Student: The target is a YjbF family lipoprotein from Salinicola.

Target sequence: MAAGFSGNEISAQADSIPYASVDLHVDGYGGLVILASQVADLSYWQFRDGSTVALQDGYLHSSAGLEQNLIDTQISDVSDSGSDAHPWRGNAAMVTYRVTREWKSADGYTHRGQADASLDCDTAVEDVELPLMSLKLQACRETLAWDDGTTTYGTLWRTPEDGRLWAVETQPWPGAPTFDWQVARPW

Starting binder sequence: MDRLLYKEVKEGVILEVYETEEGVAIIIVIDNKGRERVRLTDIPLEIAIFFGQNMFRRVVREVRAQ

Predicted complex (target, then binder):
């Protein structure tokens, strides 16, 4: 019984496309998207319908053209030295920081929230199957404790040597859809 | 001849997004002291305003921190 060949389908699509790509979904809807532009640590990933997600060093930053959009993300107060904007790039197994986000809900109202964040990384690596390769990555659990008392969660999968993110799954604000992406063709 | 697509001003910082004759965008952000902090060329039109707004917010935050 051969249900669920979607992984092979994405792998074939990614292999046929010679450009940087990620497999990106919002609440399970999406697919392979190609890098539209990159400046500094921001990369822009565009769906066929024109909606766009921006990643900051692989971390979900903002979106446009979706039904609900993340307007902005700011990281501050990183406990580990080394990178105030990229807490996942450090070597610490656990790091804390503060996340400020602005988002627009489906009814058009704009919201702003702040959360105390913790990122708790496994010391061991696991084999992660990506569309074009298999890598040994650390899974890091992100907990966002929002100032309104709500908690949302995410998982970041990073290379242990340099902290590069290869896959992310997150609920980026209270009541948000789940965003997830994984690298297909690296850049 | 470049055509202005979008302009936004906040705390003395100016964002301007232009369309070129080649059908791509130019993004310019000028800080509150008149310094050109951002100039990006050959940006796809579909993402230019979104991209420009992200850069603009970064410059506005830098100005506030001073």
């Amino acid at each position: 019984m051969a249900a669920g060949f979607s992984g092979n389908e994405i792998s074939a699509q990614a292999d046929s496309i010679p450009y940087a790509s990620v497999d990106l979904h919002v609440d399970g809807y999406g697919g392979l998207v190609i890098l539209a532009s990159q400046v500094a640590d921001l990369s822009y990933w565009q769906f066929r319908d024109g909606s766009t997600v921006a990643l900051q060093d692989g971390y979900l930053h903002s979106s446009a053209g979706l039904e609900q959009n993340l307007i902005d993300t700011q990281i501050s107060d990183v406990s580990d030295s080394g990178s105030d904007a990229h807490p996942w790039r450090g070597n610490a197994a656990m790091v804390t920081y503060r996340v400020t986000r602005e988002w627009k809900s489906a009814d058009g109202y704009t919201h702003r929230g702040q959360a105390d964040a913790s990122l708790d990384c496994d010391t061991a690596v696991e084999d992660v199957e990506l569309p074009l390769m298999s890598l040994k990555l650390q899974a890091c659990r992100e907990t966002l404790a929002w100032d309104d008392g709500t908690t949302t969660y995410g998982t970041l999968w990073r290379t242990p040597e340099d902290g590069r993110l290869w896959a992310v799954e997150t609920q980026p604000w209270p009541g948000a859809p789940t965003f997830d992406w994984q690298v297909a063709r690296p850049w | 001849m470049d055509r202005l697509l979008y302009k936004e001003v906040k705390e003395g910082v100016i964002l301007e997004v232009y369309e070129t004759e080649e059908g791509v965008a130019i993004i310019i952000v000028i800080d509150n002291k008149g310094r050109e902090r951002v100039r990006l060329t050959d940006i796809p039109l579909e993402i230019a305003i979104f991209f420009g707004q992200n850069m603009f917010r970064r410059v506005v935050r830098e100005v506030r921190a001073q």

Tutor: All structures here are predicted, and every binding outcome is computed from them rather than measured.

Student: Trial 1 makes the binder change N54Q. How does it compare with the start?

Tutor: It is predicted to bind more weakly. Glutamine keeps the amide at this helix position and extends it by one carbon. Neither design is placed reliably on the target, so contacts cannot explain the difference. The start remains the reference, meaning the best design so far, on which the next trial is built.

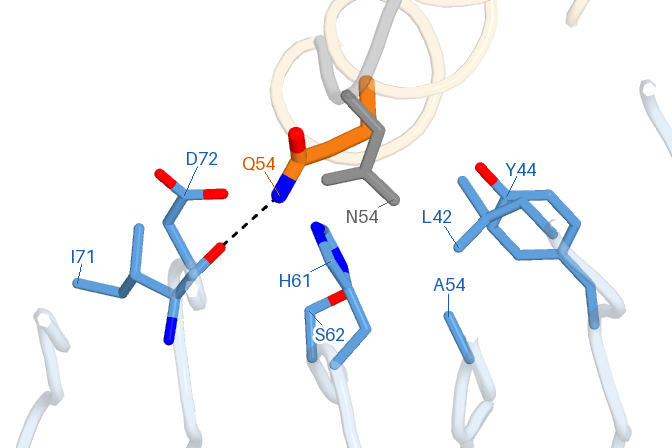
Binder change N54Q, with the old side chain gray, the new one orange and target residues blue, including L42, Y44 and S62. The close-ups each come from a single predicted structure, whose polar contacts are dashed; the description keeps to bonds found in a majority of the models.

Student: What about F51Y with N54S in trial 2?

Tutor: The pair is predicted to weaken binding and is not kept. It adds a hydroxyl to one helix side chain and shortens another. How the binder sits is still uncertain, so no particular contact can be blamed.

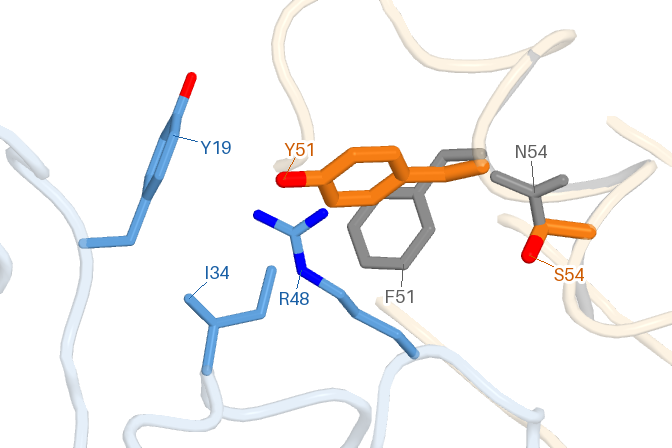
F51Y and N54S near target Y19, I34 and R48, with the old binder superimposed on the new pose.

Student: Trial 3 combines N54S with E46N. What happens?

Tutor: The modelled interaction gets weaker, and the start stays the reference. E46N removes a negative charge from the helix, but there is again no dependable arrangement to interpret. Every variant so far replaces binder N54, which hints that asparagine is useful there.

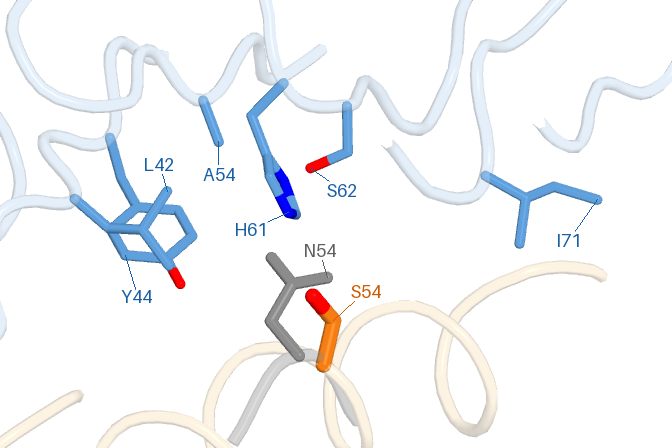
N54S with target residues including L42, Y44 and S62.

Student: And I47L in trial 4?

Tutor: This design is predicted to bind far more tightly and becomes the reference. Where the placement was uncertain, the binder now has a well-defined position, with L47 on its helix resting against target T52. Isoleucine and leucine are equally large and both hydrophobic, so shape is the likely cause. Leucine branches farther from the backbone, which generally suits a helix and may fit this surface better.

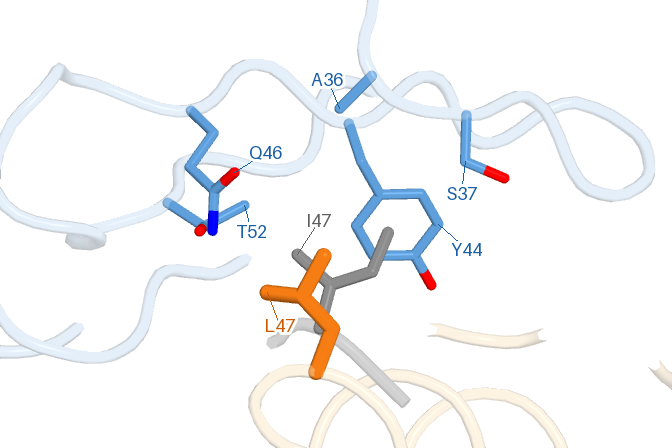
I47L with target A36, S37, Y44, Q46 and T52.

Student: Trial 5 makes L40P and E46N. How does that fare?

Tutor: Together they are predicted to strengthen binding, and both are carried forward. Binder L40, on a strand, lay against target V39, whereas proline has no lasting contact. Binder position 46 only grazes target Q46, before and after. Binder L47 gains contact with target Y44, but binder F51, N54 and M55 lose their packing against target S37, L42 and V39, respectively. These contacts do not readily explain the gain, and neither change can take the credit alone.

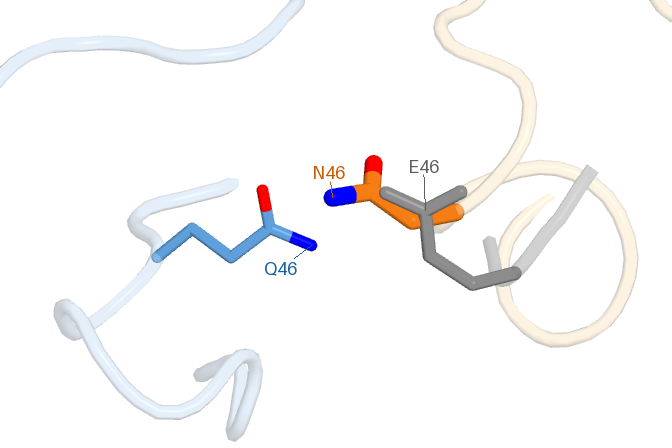
E46N beside target Q46.

Student: What does F51I do in trial 6?

Tutor: The modelled interaction gets stronger, so I51 joins the reference. Like phenylalanine, isoleucine lies against target V39 and Y44. The new contacts arise elsewhere along the helix: binder N46 hydrogen-bonds to the backbone of target G50, binder L47 reaches target A36, and binder N54 meets target L42 again. A smaller hydrophobic side chain may cover the same patch while letting its neighbours settle closer.

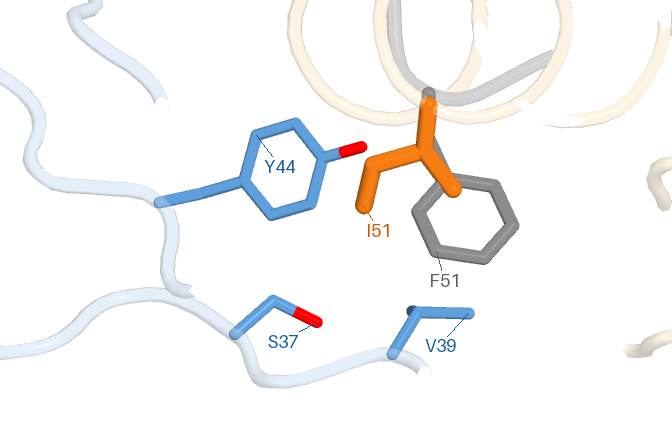
F51I with target S37, V39 and Y44.

Student: Trial 7 is R39F, on a binder strand. What is the result?

Tutor: Predicted binding is about the same, and the reference keeps R39. The arginine leans on target V39, while phenylalanine finds no consistent partner. That contact appears dispensable, and a more hydrophobic side chain offers little unless it reaches the target.

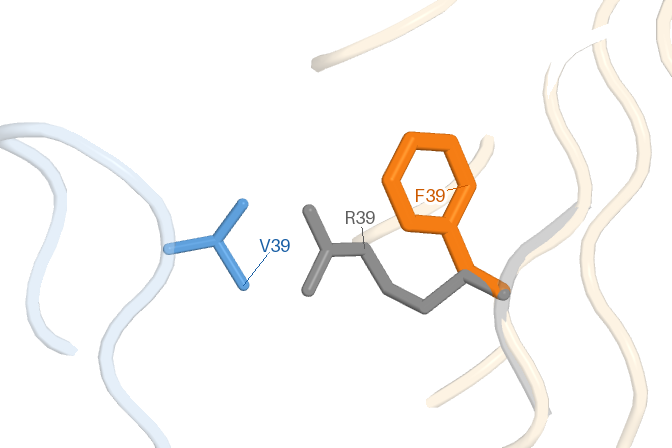
R39F beside target V39.

Student: How about N54M in trial 8?

Tutor: It is predicted to weaken binding, so N54 stays. The asparagine touches target L42 and hydrogen-bonds to target Y44 and S62. Methionine lies against Y44 but cannot replace those bonds. Elsewhere, binder R57 trades its hydrogen bond to the backbone of target I71 for a salt bridge with target E102, binder M55 replaces I51 against target V39, and binder N46 gains a bond to target Q46. The new contacts apparently do not make up for losing a short amide that suits two target hydroxyls.

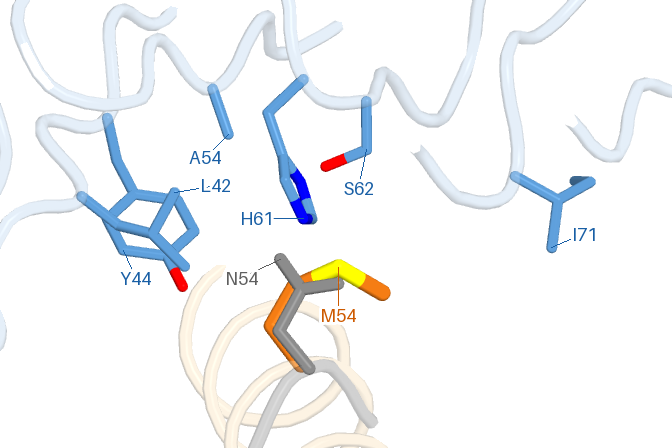
N54M with target residues including L42, Y44, S62 and I71.

Student: Trial 9 pairs F50L with R58L. What follows?

Tutor: The variant is predicted to bind far more weakly and is set aside. Binder F50 spreads its ring across target Y44, T52, A54, S62, S63 and A64, and the smaller leucine no longer reaches A54 or S62. Farther along the helix, replacing R58 removes a salt bridge with target D41 and packing against target L42. Binder N46 also loses its bond to target G50. Either change could contribute, and this trial cannot separate them.

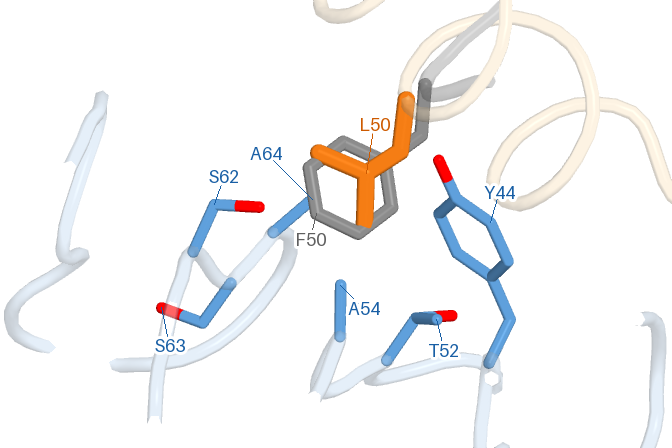
F50L with target Y44, T52, A54, S62, S63 and A64.

Student: And R58Q alone, in trial 10?

Tutor: The modelled interaction is essentially unchanged, and the reference stands. Glutamine also gives up the contacts with target D41 and L42, while binder N46 gains a hydrogen bond to target Q46. The salt bridge seems to add little, as is common when charges can interact with water instead. That points toward F50L as the larger problem in trial 9, although leucine and glutamine need not behave alike at position 58.

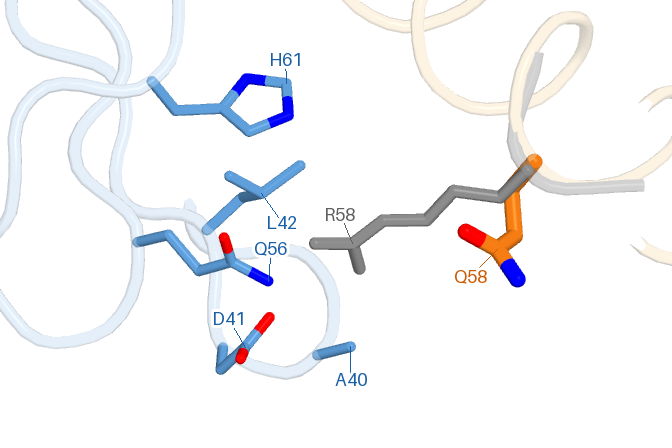
R58Q with target residues including D41 and L42.

Student: Trial 11 brings in F50S and I51W. How does it compare?

Tutor: These changes are predicted to weaken binding greatly, and neither is kept. In the reference, binder F50 and I51 both press on target Y44 and the surface around it, but the variant has no reliable placement at all. Serine removes a broad ring, and tryptophan may crowd the spot by target V39. Either or both could unsettle the helix's fit.

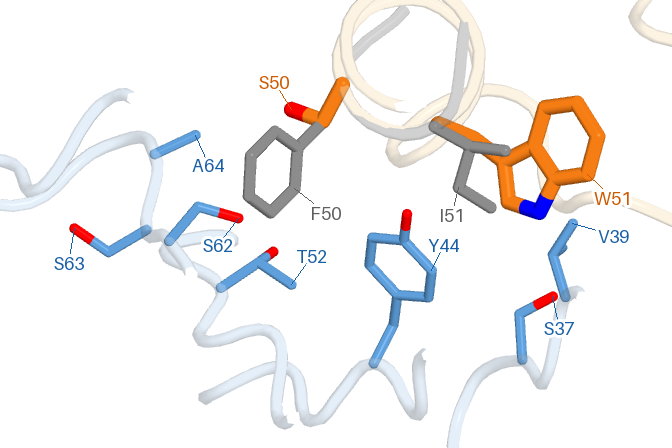
F50S and I51W, superimposed on the reference pose, with target residues including V39, Y44 and T52.

Student: What do R57V and R58H do in trial 12?

Tutor: The design is predicted to bind more weakly, so both arginines stay. Binder R57 lies along target I71 and D72 and hydrogen-bonds to the I71 backbone, while valine retains only the D72 contact. Binder H58 loses hold of target D41 and L42, and binder N54 slips off L42, though binder N46 gains a bond to target Q46. Since R58Q is tolerated, R57V is the likelier cause: valine is short and its side chain cannot donate a hydrogen bond. That remains an inference from a pair of changes.

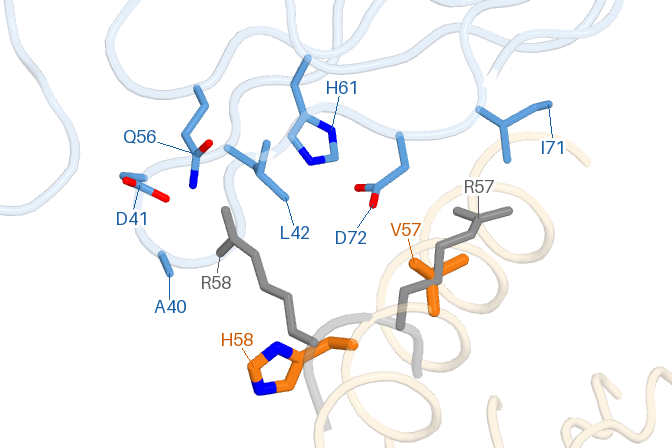
R57V and R58H with target residues including D41, L42, I71 and D72.

Student: Trial 13 makes P44V in a binder loop. What is the outcome?

Tutor: The modelled interaction gets much weaker, and P44 is retained. Both residues merely brush target Q46, so direct contact explains little. However, binder N46 and R57 lose their hydrogen bonds to the target backbone at G50 and I71. Proline restricts the backbone, and here it may help position the helix that follows.

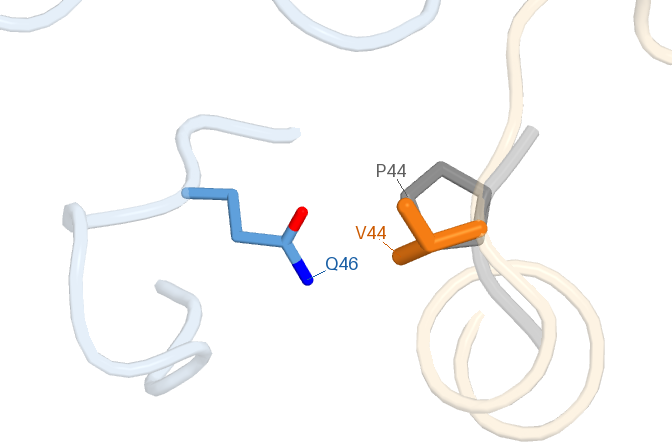
P44V beside target Q46.

Student: What about E22D, also in a loop, in trial 14?

Tutor: It makes no appreciable difference to predicted binding and is not adopted. The side chain shortens but keeps its charge, and neither version engages the target consistently.

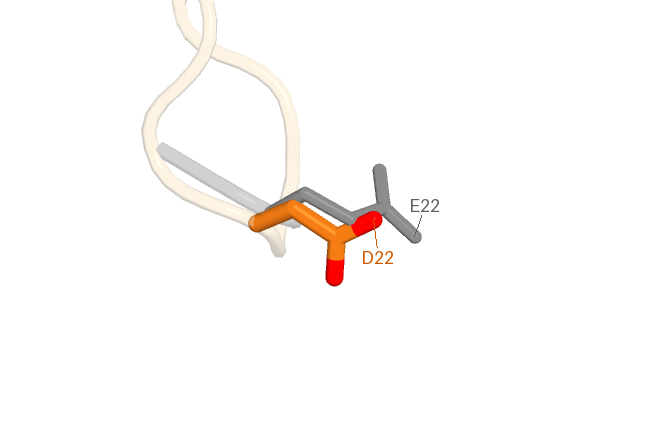
E22D, with no target residue close enough to be drawn.

Student: Trial 15 is I51H. How does it fare?

Tutor: Histidine is predicted to weaken binding, so I51 stays. It still lies against target V39 and Y44 and even adds a hydrogen bond to Y44. Meanwhile, binder N54 loses contact with target L42, binder R61 loses its bond to target Q74, and binder N46 switches its bond from target G50 to Q46. A polar ring probably suits this patch less well than a compact hydrophobic group. An added hydrogen bond does not guarantee a better interface.

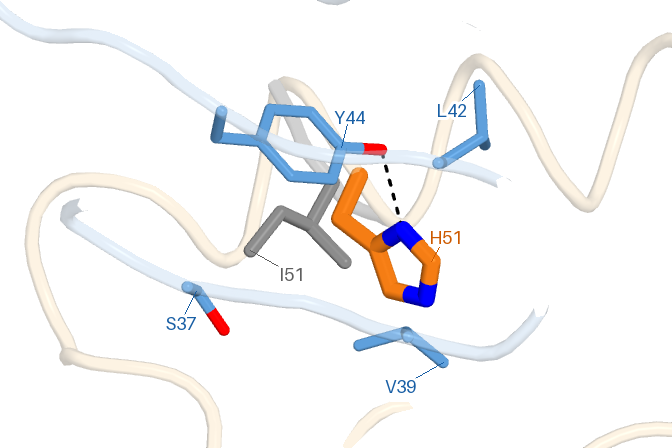
I51H with target S37, V39, L42 and Y44.

Student: And N32K in trial 16?

Tutor: Predicted binding stays about level, leaving the reference as it is. This binder loop position has no persistent target contact with either residue, so the added positive charge has no evident partner.

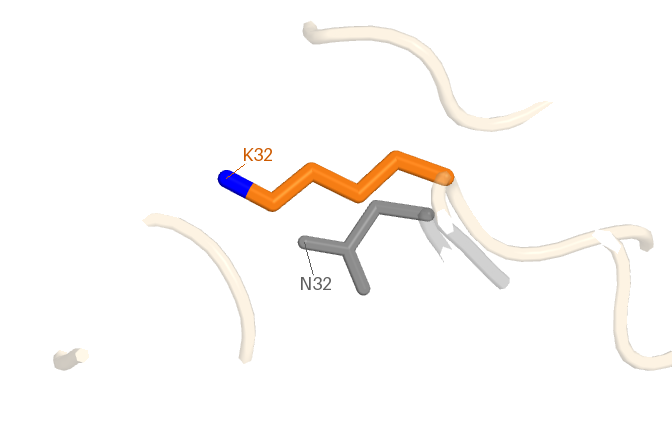
N32K, with no target residue near enough to appear.

Student: Trial 17 combines I51R and R61M. What happens?

Tutor: The variant is predicted to bind much more weakly and is dropped. Its position on the target becomes uncertain. In the reference, binder I51 covers target V39 and Y44, while binder R61 forms a salt bridge with target D72 and both touches and hydrogen-bonds to target Q74. The pair puts a charge at a hydrophobic contact and removes one from a polar contact. Both are plausible costs, but their shares are unknown.

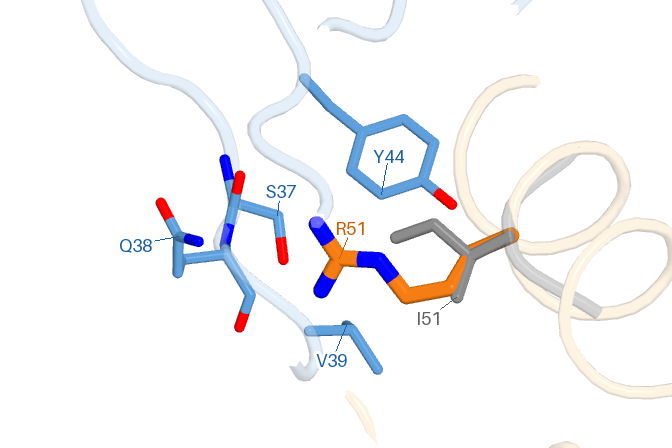
I51R, superimposed on the reference pose, with target S37, Q38, V39 and Y44.

Student: What do R3K and P40L do in trial 18?

Tutor: They are predicted to strengthen binding, and this design becomes the reference. Binder position 3, on the first strand, has no regular target contact before or after. Restored L40 meets target V39, which proline did not, and binder M55 joins it there. Binder N46 now bonds to target Q46 instead of G50, while binder L47 loses contact with target Y44 and binder R61 loses its bond to target Q74.

Fuller coverage of V39 is a plausible explanation, but P40L is not tested alone. The opposite change is also part of a favorable pair in trial 5, so the effect of position 40 may depend on the residues around it.

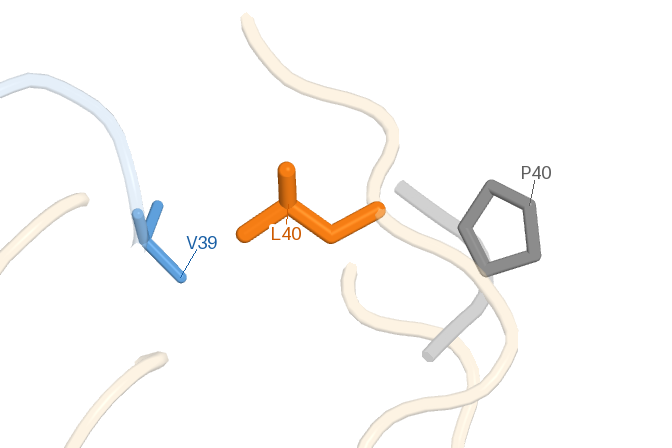
P40L beside target V39, with the old binder superimposed on the new pose.

Student: Which design is best overall?

Tutor: The one from trial 18, which is predicted to bind far more tightly than the start and has a confidently modelled interface. It carries R3K, E46N, I47L and F51I, with position 40 back at its starting leucine.

Final binder sequence: MDKLLYKEVKEGVILEVYETEEGVAIIIVIDNKGRERVRLTDIPLNLAIFIGQNMFRRVVREVRAQ

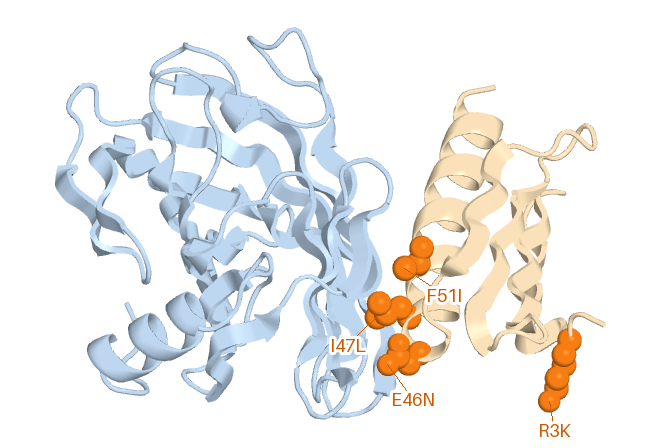
The whole final complex, with the target pale blue, the binder pale orange and side chains that differ from the start shown as orange spheres.

Student: What does this target want from a binder?

Tutor: The predictions favor a helix laid across the target's strands, with a closely fitted hydrophobic centre around target Y44. On the binder, that means leucine at 47 against target A36 and T52, and a compact hydrophobic residue, isoleucine, at 51 against target V39 and Y44. A broad phenylalanine ring at 50 also appears important, though that evidence comes from paired changes. Binder L40 and M55 add packing around target V39.

Around this centre, the predictions favor polar groups of suitable reach: asparagine at binder 54 for target Y44 and S62, and probably arginine at 57 for the backbone of target I71. Binder N46 and R61 pair with target Q46 and D72, but their separate value is untested. Proline is favored at binder 44 despite hardly meeting the target, whereas binder positions 22, 32, 39 and 58 tolerate the single changes tried.

The predictions argue against shrinking binder F50, putting bulky, polar or charged residues at 51, replacing N54 or P44, and shortening R57.